Recognition of a PemK/MazF family toxin by an antibody Fv

A loop tyrosine, set among aliphatic and charged side chains, is the most distinctive residue of the site considered here. The target is a PemK/MazF family toxin from a type II toxin-antitoxin system, and the binder is an antibody Fv. Every structure and binding effect described is computed, not measured.

Target sequence: MTDSSDLIGTIRTSKFPYYDVREKKMKYKSRPILVINAEKDLIPCDLTVLPISRVTEERHIHEEYDLKVLKSDYPLLNLKENKSYIRTHKVNTVNSNDVANKEMSSLKNTYPDLYSVSIAKVKQFIDGIN

Starting Fv: VH: QVQLVQSGAEVKKPGSSVKVSCKASGYTDTKIYMNWVRQAPGQGLEYLGIILSEYNYINYNEKFKGRVTITADKSTSTAYMELSSLRSEDTAVYYCARPLGDTLQSPFNFDVWGQGTMVTVSS VL: DVVMTQSPLSLPVTLGQPASISCRSSQSLLGSNGKNNLYWFQQRPGQSPRRLIYQASNRASGVPDRFSGSGSGTDFTLKISRVEAEDVGVYYCMQGRIGQVTFGQGTKLEIK

Predicted starting complex, target first:
Amino acid sequence: MTDSSDLIGTIRTSKFPYYDVREKKMKYKSRPILVINAEKDLIPCDLTVLPISRVTEERHIHEEYDLKVLKSDYPLLNLKENKSYIRTHKVNTVNSNDVANKEMSSLKNTYPDLYSVSIAKVKQFIDGIN
Amino acid sequence: QVQLVQSGAEVKKPGSSVKVSCKASGYTDTKIYMNWVRQAPGQGLEYLGIILSEYNYINYNEKFKGRVTITADKSTSTAYMELSSLRSEDTAVYYCARPLGDTLQSPFNFDVWGQGTMVTVSS
Amino acid sequence: DVVMTQSPLSLPVTLGQPASISCRSSQSLLGSNGKNNLYWFQQRPGQSPRRLIYQASNRASGVPDRFSGSGSGTDFTLKISRVEAEDVGVYYCMQGRIGQVTFGQGTKLEIK
Repeated sequence: MTDSSDLIGTIRTSKFPYYDVREKKMKYKSRPILVINAEKDLIPCDLTVLPISRVTEERHIHEEYDLKVLKSDYPLLNLKENKSYIRTHKVNTVNSNDVANKEMSSLKNTYPDLYSVSIAKVKQFIDGIN
Repeated sequence: QVQLVQSGAEVKKPGSSVKVSCKASGYTDTKIYMNWVRQAPGQGLEYLGIILSEYNYINYNEKFKGRVTITADKSTSTAYMELSSLRSEDTAVYYCARPLGDTLQSPFNFDVWGQGTMVTVSS
Repeated sequence: DVVMTQSPLSLPVTLGQPASISCRSSQSLLGSNGKNNLYWFQQRPGQSPRRLIYQASNRASGVPDRFSGSGSGTDFTLKISRVEAEDVGVYYCMQGRIGQVTFGQGTKLEIK
């Protein structure tokens, strides 16, 4: 497959399991994520990721850590939604087996300044841990 | 038409600090995207750093880390650059400059420049 | 760090004649999006700098079409097809990314 470093800075779809209380069964939801780090040099391994989400409720948008991404401003990201947020305070771990093999786009390569700001905001958020 | 108006010239002693202001005229957006550049007499341009107020993000040229502080006041549409521990080699014209857009595609499109602030450091 | 080197540093030109300024970077400025992260600025005597060119070849708004930029990767050129008196000043190339912005040394254009 690929060296895990090839995933870093890419936007990919990832499957997230959830329990549907109404249907009483496990389901999966796919959403875009930004890969920012990897546990090991080779896949399969765990990846550190940031979710990219529409954030439908305005009150849930974090003024400091949600980075607004308009599709019209960043067309090379291939995002489905017209307005999305890179959620730099919602650091997550996903296994590479749950992440699509084909990248949606490369944030690091196409919009390196937005990538740099995303990484800086993650680090800033982590620095606030006591 | 957006204009950037900077504070007036300053004469400072070595070891002191200077704080230069840059106010956007005709600009009421709460987003302050501002770069700072300086130019010593007879010399070229030297980058100091950037503030992206929407993201609470500040980045400094490594050469000036520890001595430069960039801030913004959204209520007055004003950015500030403070340089501490001044030396004679800090004598320069200090400029603010910004893009007209507010995305991270072109943060270094210096579309608008302030008039410059002369800072003279002498004993 | 990316080093930006301009040549010549001094450029005396006869009015109405062409002028050419070279800028070289120590690293490629060509992004994966096919665009070069290269800017040209003009600073007239006693004035603030003014942006002329972005992405190596695109003229900024209000810049006369006698100014053109070309090049890719590490080698870039600013050309003035016919120098006018108002073109006197210093010209700078620049590359800019968050975390690293560097200017060339400048090229002083003078009328002979």

Binder residues are marked HC for the heavy chain or LC for the light chain, and unmarked residues belong to the toxin. Numbering is sequential along each chain. Each mutant is compared with its parent, the best design up to that point.

At the outset, HC Y55 in CDR-H2 lies against L67 and V117. In CDR-H3, HC L104 and HC Q105 meet the loop tyrosine, Y74, while HC P107 rests on the helical residue D113. The light chain reaches N109 through LC S32, and D113, S116 and V117 through LC I98.

According to the model, HC Y55W + HC D102I probably raises affinity for the toxin. HC W55 keeps the tyrosine's contact with L67 and its backbone hydrogen bond to K121, exchanges V117 for Y74 and L114, and adds a hydrogen bond to the backbone of K68. HC 102, in CDR-H3, makes no lasting contact as either residue. The broader indole ring is thus the likelier source of the gain, although the two replacements are not separated. Both are carried forward.

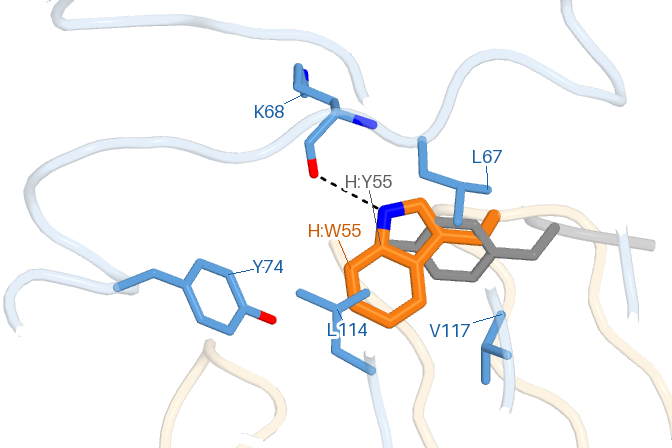
HC Y55W is shown with the old side chain in gray, the new one in orange, and toxin residues L67, K68, Y74, L114 and V117 in blue. These views use one predicted model apiece and draw its polar contacts as dashes; the text goes by what most predictions agree on, which may be fewer bonds.

The next mutant is HC K31D, and its predicted affinity worsens. In the parent, this CDR-H1 lysine forms a salt bridge with D73, whereas the aspartate only grazes K68. Losing the ion pair and placing an acid near D73 plausibly costs more than is recovered by new contacts of HC E54 with K68 and HC N56 with E64. The lysine stays.

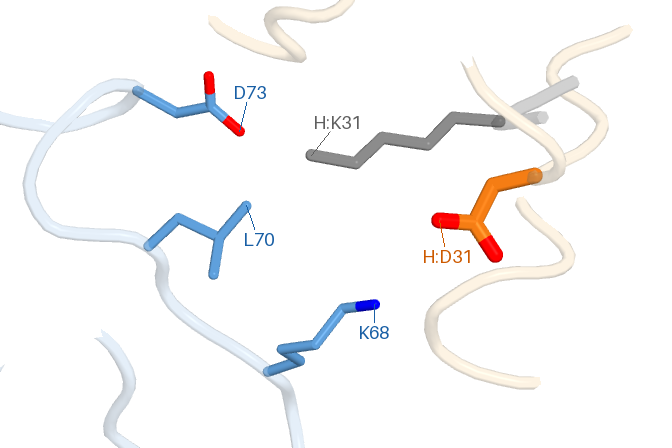
HC K31D is shown with toxin residues K68, L70 and D73.

With HC W55V, the modelled interaction suffers severely. The parent's tryptophan spans L67, Y74 and L114, but the valine mutant cannot be placed reliably on the toxin, so its contacts are unknown. A short, branched side chain presumably cannot cover this hydrophobic patch, and it has no donor to offer the K68 backbone. The parent is retained.

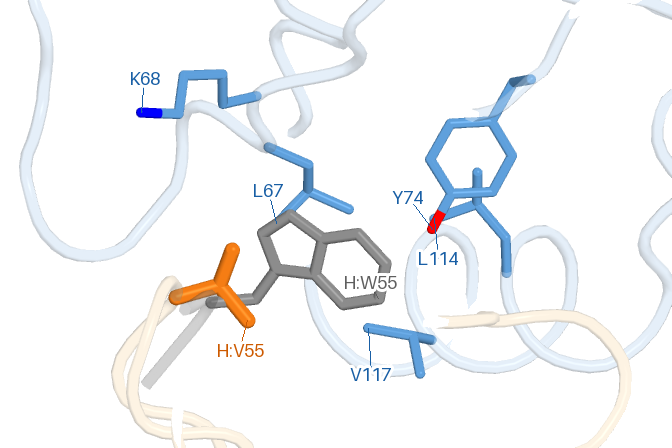
HC W55V is laid onto the parent's pose, beside toxin residues L67, K68, Y74, L114 and V117.

HC S106D + LC N33Q is a predicted loss for binding. HC S106 in CDR-H3 brushes D113, and the aspartate loses that contact, perhaps through repulsion between carboxylates. In CDR-L1, LC N33 rests against N109, while the longer glutamine only skims L76, N109 and T110. Either replacement could be responsible, and new hydrogen bonds from LC S32 and LC I98 evidently do not compensate. Neither is kept.

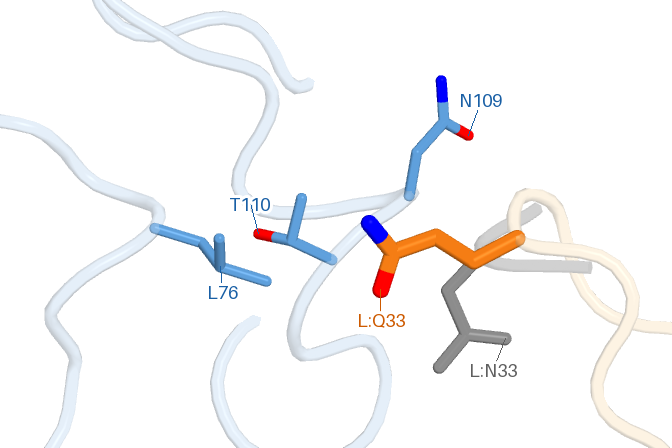
LC N33Q is shown near toxin residues L76, N109 and T110, with the parent laid onto the mutant's pose.

The Fv bearing LC N33I is expected to hold the toxin about as well as the parent does. Isoleucine lies against N109 as asparagine did, suggesting that this contact does not require an amide. Contacts added elsewhere, including HC W55 with V117, bring no clear advantage, and the asparagine remains.

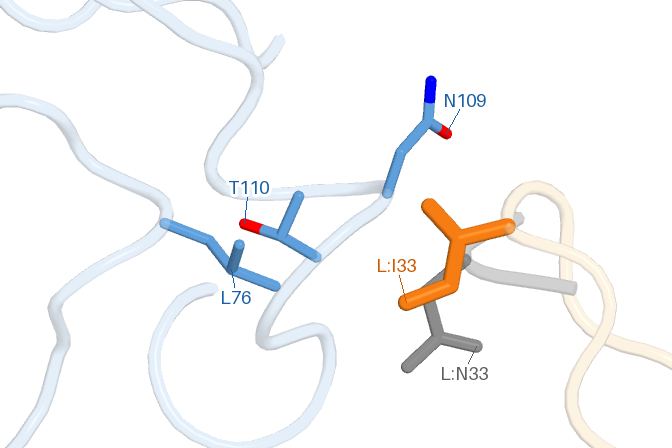
LC N33I is shown near toxin residues L76, N109 and T110, with the parent superimposed on the mutant's pose.

Under HC W55L, computed affinity goes down. Leucine reaches the aliphatic part of the patch, L67, L114 and V117, but gives up Y74 and the hydrogen bonds to K68 and K121. Hydrophobicity alone therefore seems insufficient at a position where a broad ring can combine surface coverage with a polar interaction. Tryptophan is retained.

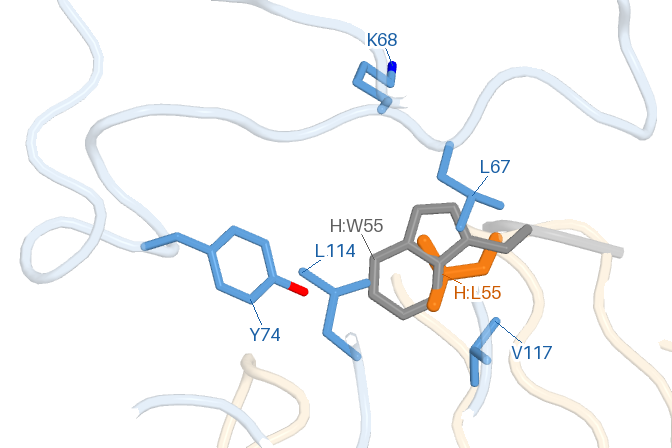
HC W55L is shown among toxin residues L67, K68, Y74, L114 and V117.

The model indicates that HC P107F probably strengthens binding. Like the proline, phenylalanine lies against D113, but its backbone also forms a hydrogen bond to that residue, and the neighboring HC F108 comes into contact with it too. Proline has no amide hydrogen, so replacing it plausibly frees a donor for the carboxylate and lets CDR-H3 settle against the helix. This mutant becomes the parent.

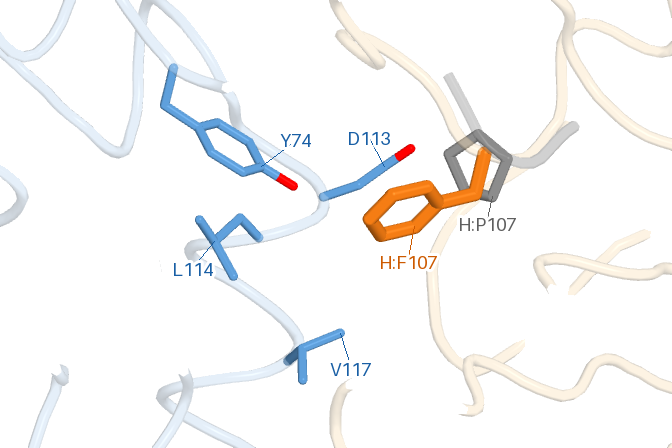
HC P107F is shown with toxin residues Y74, D113, L114 and V117.

For HC F108T + LC I98L, predicted affinity improves. Threonine makes only glancing contact with D113, where the phenylalanine lay against it. In CDR-L3, leucine keeps D113 but releases S116 and V117. Elsewhere, HC W55 gains V117 and HC Y57 loses K121. These mostly diminished contacts do not explain the improvement, and neither replacement can be credited alone. Both pass into the parent.

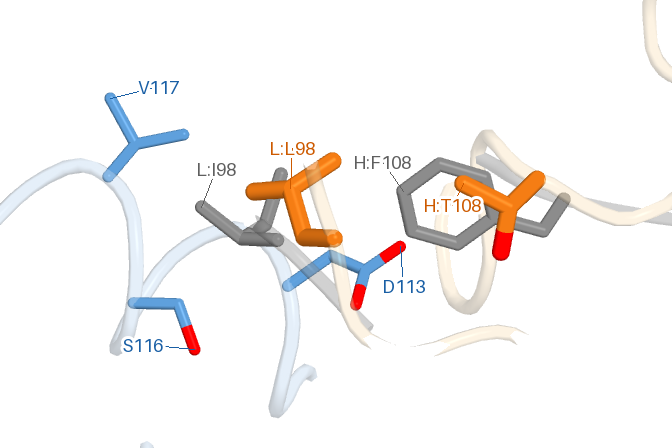
HC F108T + LC I98L is shown with toxin residues D113, S116 and V117.

The computed interaction between the toxin and the HC W55Y + HC F107A mutant suffers greatly. Tyrosine keeps only V117 and the backbone hydrogen bond to K121, and alanine loses hold of D113. The Fv shifts, gaining some contacts through HC L104 and LC S32 but breaking the salt bridges from HC K31 to D73 and HC E54 to K68. Shrinking both side chains together appears to unseat the heavy chain, and the mutant is set aside.

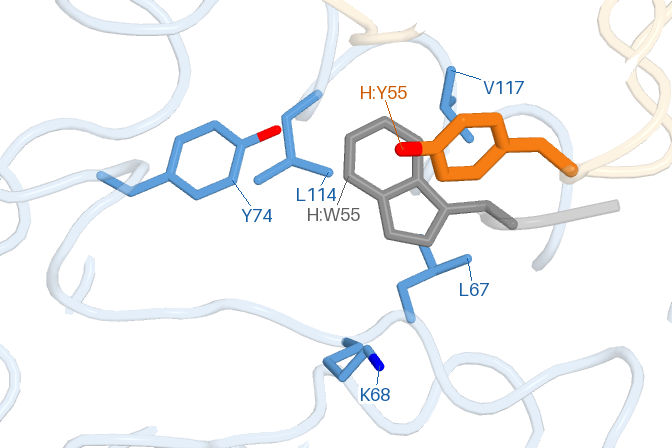
HC W55Y is shown with toxin residues L67, K68, Y74, L114 and V117.

HC F107V + LC S32T is a loss for modelled binding. Valine preserves both the contact and the backbone hydrogen bond with D113, and threonine preserves the serine's hydrogen bond to N109. Only the contact of HC L104 with D73 disappears, so the contacts explain little. One possibility is that a smaller, beta-branched residue supports CDR-H3 less well than phenylalanine. The parent stands.

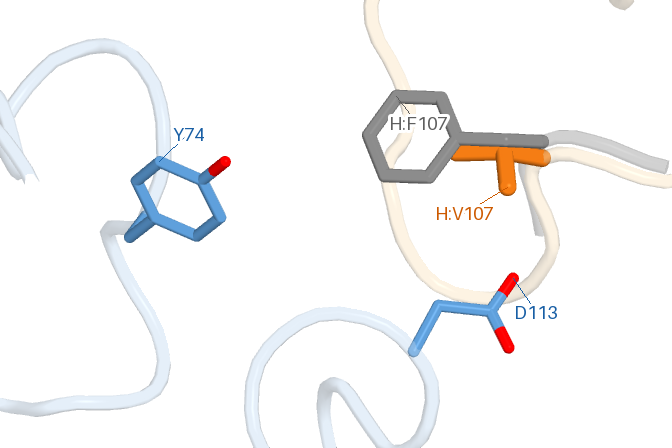
HC F107V is shown beside toxin residues Y74 and D113.

The Fv bearing HC W55Y + HC N109D is predicted to bind about as well as the parent. Tyrosine covers L67, L114 and V117 and keeps the backbone bond to K121, while a hydrogen bond to Y74 takes the place of the one to K68. HC 109, in CDR-H3, has no stable contact before or after. In this setting a phenol seems able to stand in for the indole, though an indirect contribution from the aspartate cannot be excluded. Neither replacement is adopted.

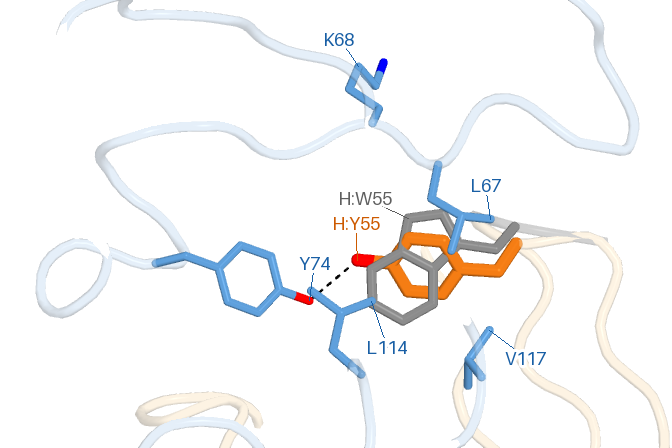
HC W55Y is drawn against toxin residues L67, K68, Y74, L114 and V117.

Under HC W55Y + HC F107P, predicted affinity falls steeply. The tyrosine hydrogen-bonds to the K68 backbone but misses Y74 and L114, and proline touches D113 without bonding to it. The salt bridge from HC E54 to K68 is also lost, as is the contact of HC L104 with Y74. Since the preceding mutant tolerates tyrosine, suspicion falls on the proline or on the combination. The parent is unchanged.

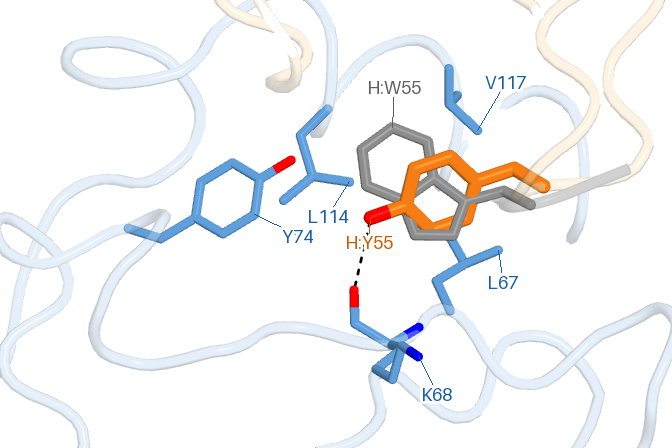
HC W55Y appears with toxin residues L67, K68, Y74, L114 and V117.

By the model's estimate, HC L104N probably makes little difference to affinity. The leucine lies on D73 and Y74, whereas asparagine lightly touches L76, T110 and Y111. HC I102 takes up contact with D73, which may offset the loss and suggests some adaptability in this part of CDR-H3. Leucine is kept.

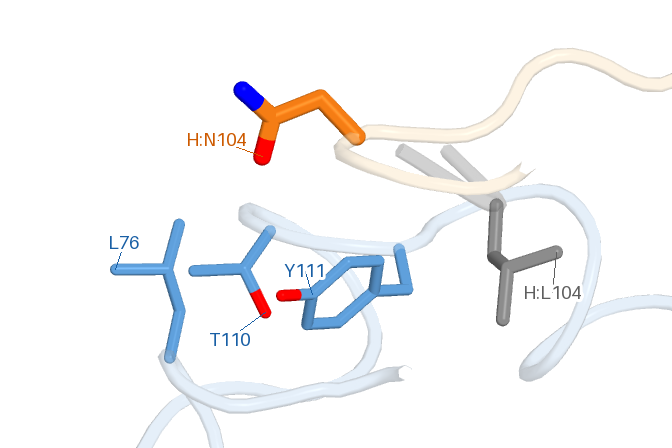
HC L104N is shown near toxin residues L76, T110 and Y111, with the parent laid onto the mutant's pose.

For HC W55Y + LC L98P, computed affinity worsens. Tyrosine again hydrogen-bonds to Y74 and covers L67 and L114, although it lacks V117. Proline touches D113 much as leucine does. The contacts give no clear cause, but proline may constrain the CDR-L3 backbone unfavorably, and the tyrosine's reduced coverage may contribute. Neither replacement is carried forward.

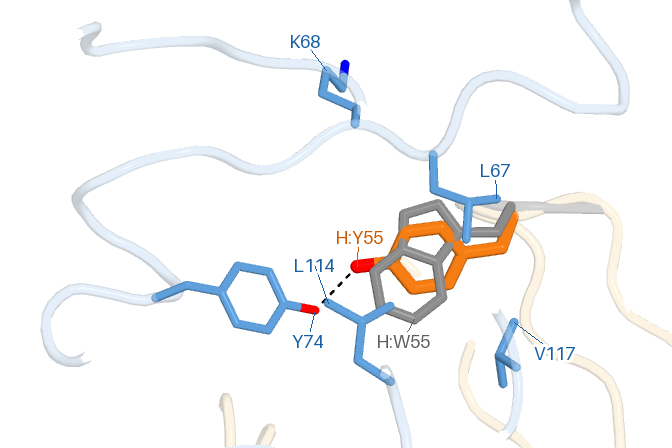
HC W55Y is viewed alongside toxin residues L67, K68, Y74, L114 and V117.

With HC Y57D + LC S32P, the predicted interaction suffers heavily. In CDR-H2, a ring resting on V117 gives way to a carboxylate that scarcely reaches V117 or K121. Its neighbors loosen too: HC W55 loses V117, and HC N56 loses its hydrogen bonds to E63 and K121. In CDR-L1, proline meets K108 but forfeits the serine's hydrogen bond to N109. A charge beside a hydrophobic surface and a missing hydroxyl are both plausible penalties, and the pair is discarded.

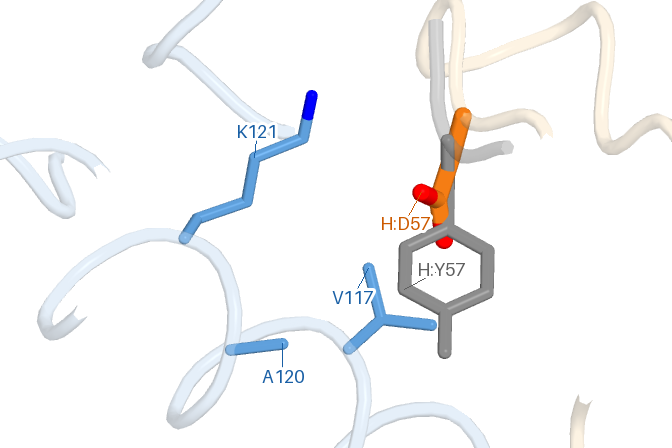
HC Y57D is shown with toxin residues V117, A120 and K121.

HC T108R + LC N33Y is a large predicted loss for binding. Arginine, like threonine, only brushes D113, forming no salt bridge despite its complementary charge. Tyrosine lies across N109 and T110 but lacks the hydrogen bond that LC N33 makes to the N109 backbone in this parent, and HC L104 slips off D73. Either larger side chain may be difficult to accommodate. The parent is retained.

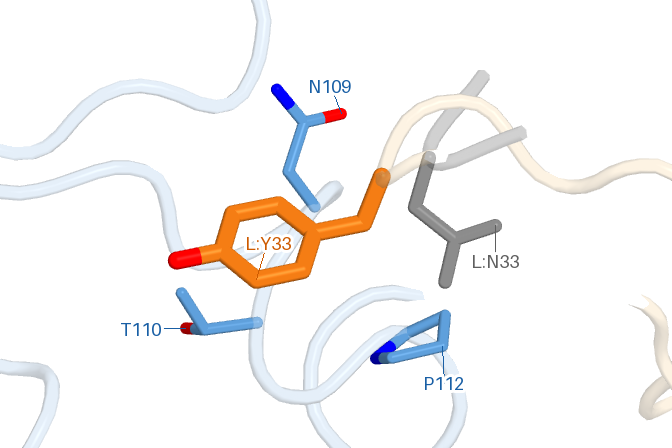
LC N33Y is shown with toxin residues N109, T110 and P112.

Under LC S32T alone, modelled affinity holds roughly steady. Both residues hydrogen-bond to N109, so the added methyl group appears harmless, and serine stays. By inference, the earlier loss with HC F107V + LC S32T comes mainly from the valine, and the backbone bond to D113 is not all that phenylalanine provides.

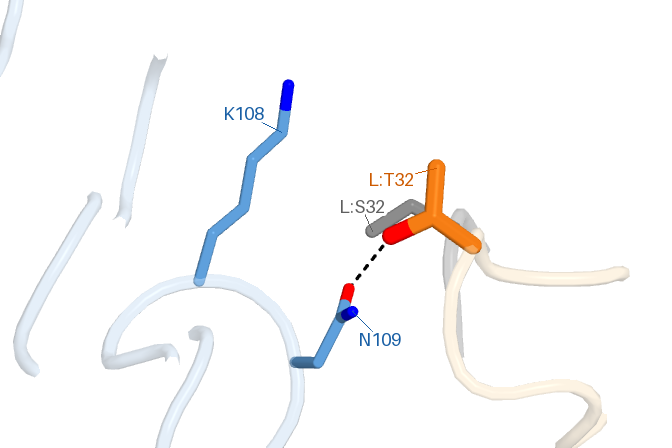
LC S32T is shown beside toxin residues K108 and N109.

The best design overall carries HC Y55W + HC D102I + HC P107F + HC F108T + LC I98L. It is predicted to bind far better than the starting Fv, and its interface is modelled with confidence.

Final Fv: VH: QVQLVQSGAEVKKPGSSVKVSCKASGYTDTKIYMNWVRQAPGQGLEYLGIILSEWNYINYNEKFKGRVTITADKSTSTAYMELSSLRSEDTAVYYCARPLGITLQSFTNFDVWGQGTMVTVSS VL: DVVMTQSPLSLPVTLGQPASISCRSSQSLLGSNGKNNLYWFQQRPGQSPRRLIYQASNRASGVPDRFSGSGSGTDFTLKISRVEAEDVGVYYCMQGRLGQVTFGQGTKLEIK

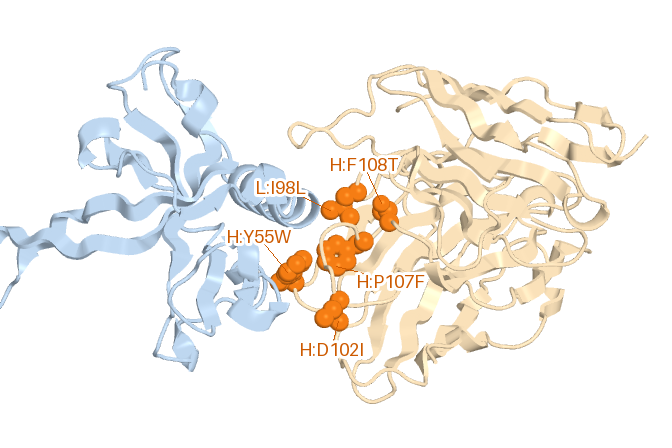
The whole final complex is shown with the toxin in pale blue, the Fv in pale orange, and the side chains that differ from the start as orange spheres.

For this toxin, the predictions favor a large aromatic residue with a hydrogen-bond donor at HC 55, covering the patch formed by L67, Y74, L114 and V117. Tryptophan serves most consistently, and tyrosine matches it in only one combination. At HC 107 they favor phenylalanine, which lies against D113 and bonds to it through the backbone. Threonine at HC 108 and leucine at LC 98 are favored as a pair.

Around this core, the preferred design pairs HC K31 with D73 and HC E54 with K68, bonds HC N56 to E63 and K121, rests HC Y57 on V117, and presents small polar residues at LC 32 and LC 33 to N109. There is some latitude, since LC S32T, LC N33I and HC L104N each leave predicted binding about the same.

The predictions disfavor valine or leucine at HC 55, an acid at HC 31, and proline or, by inference, small aliphatic residues at HC 107. With less certainty, because the evidence comes from paired replacements, they also weigh against acids at HC 57 and HC 106, proline at LC 32 and LC 98, arginine at HC 108, and glutamine or tyrosine at LC 33.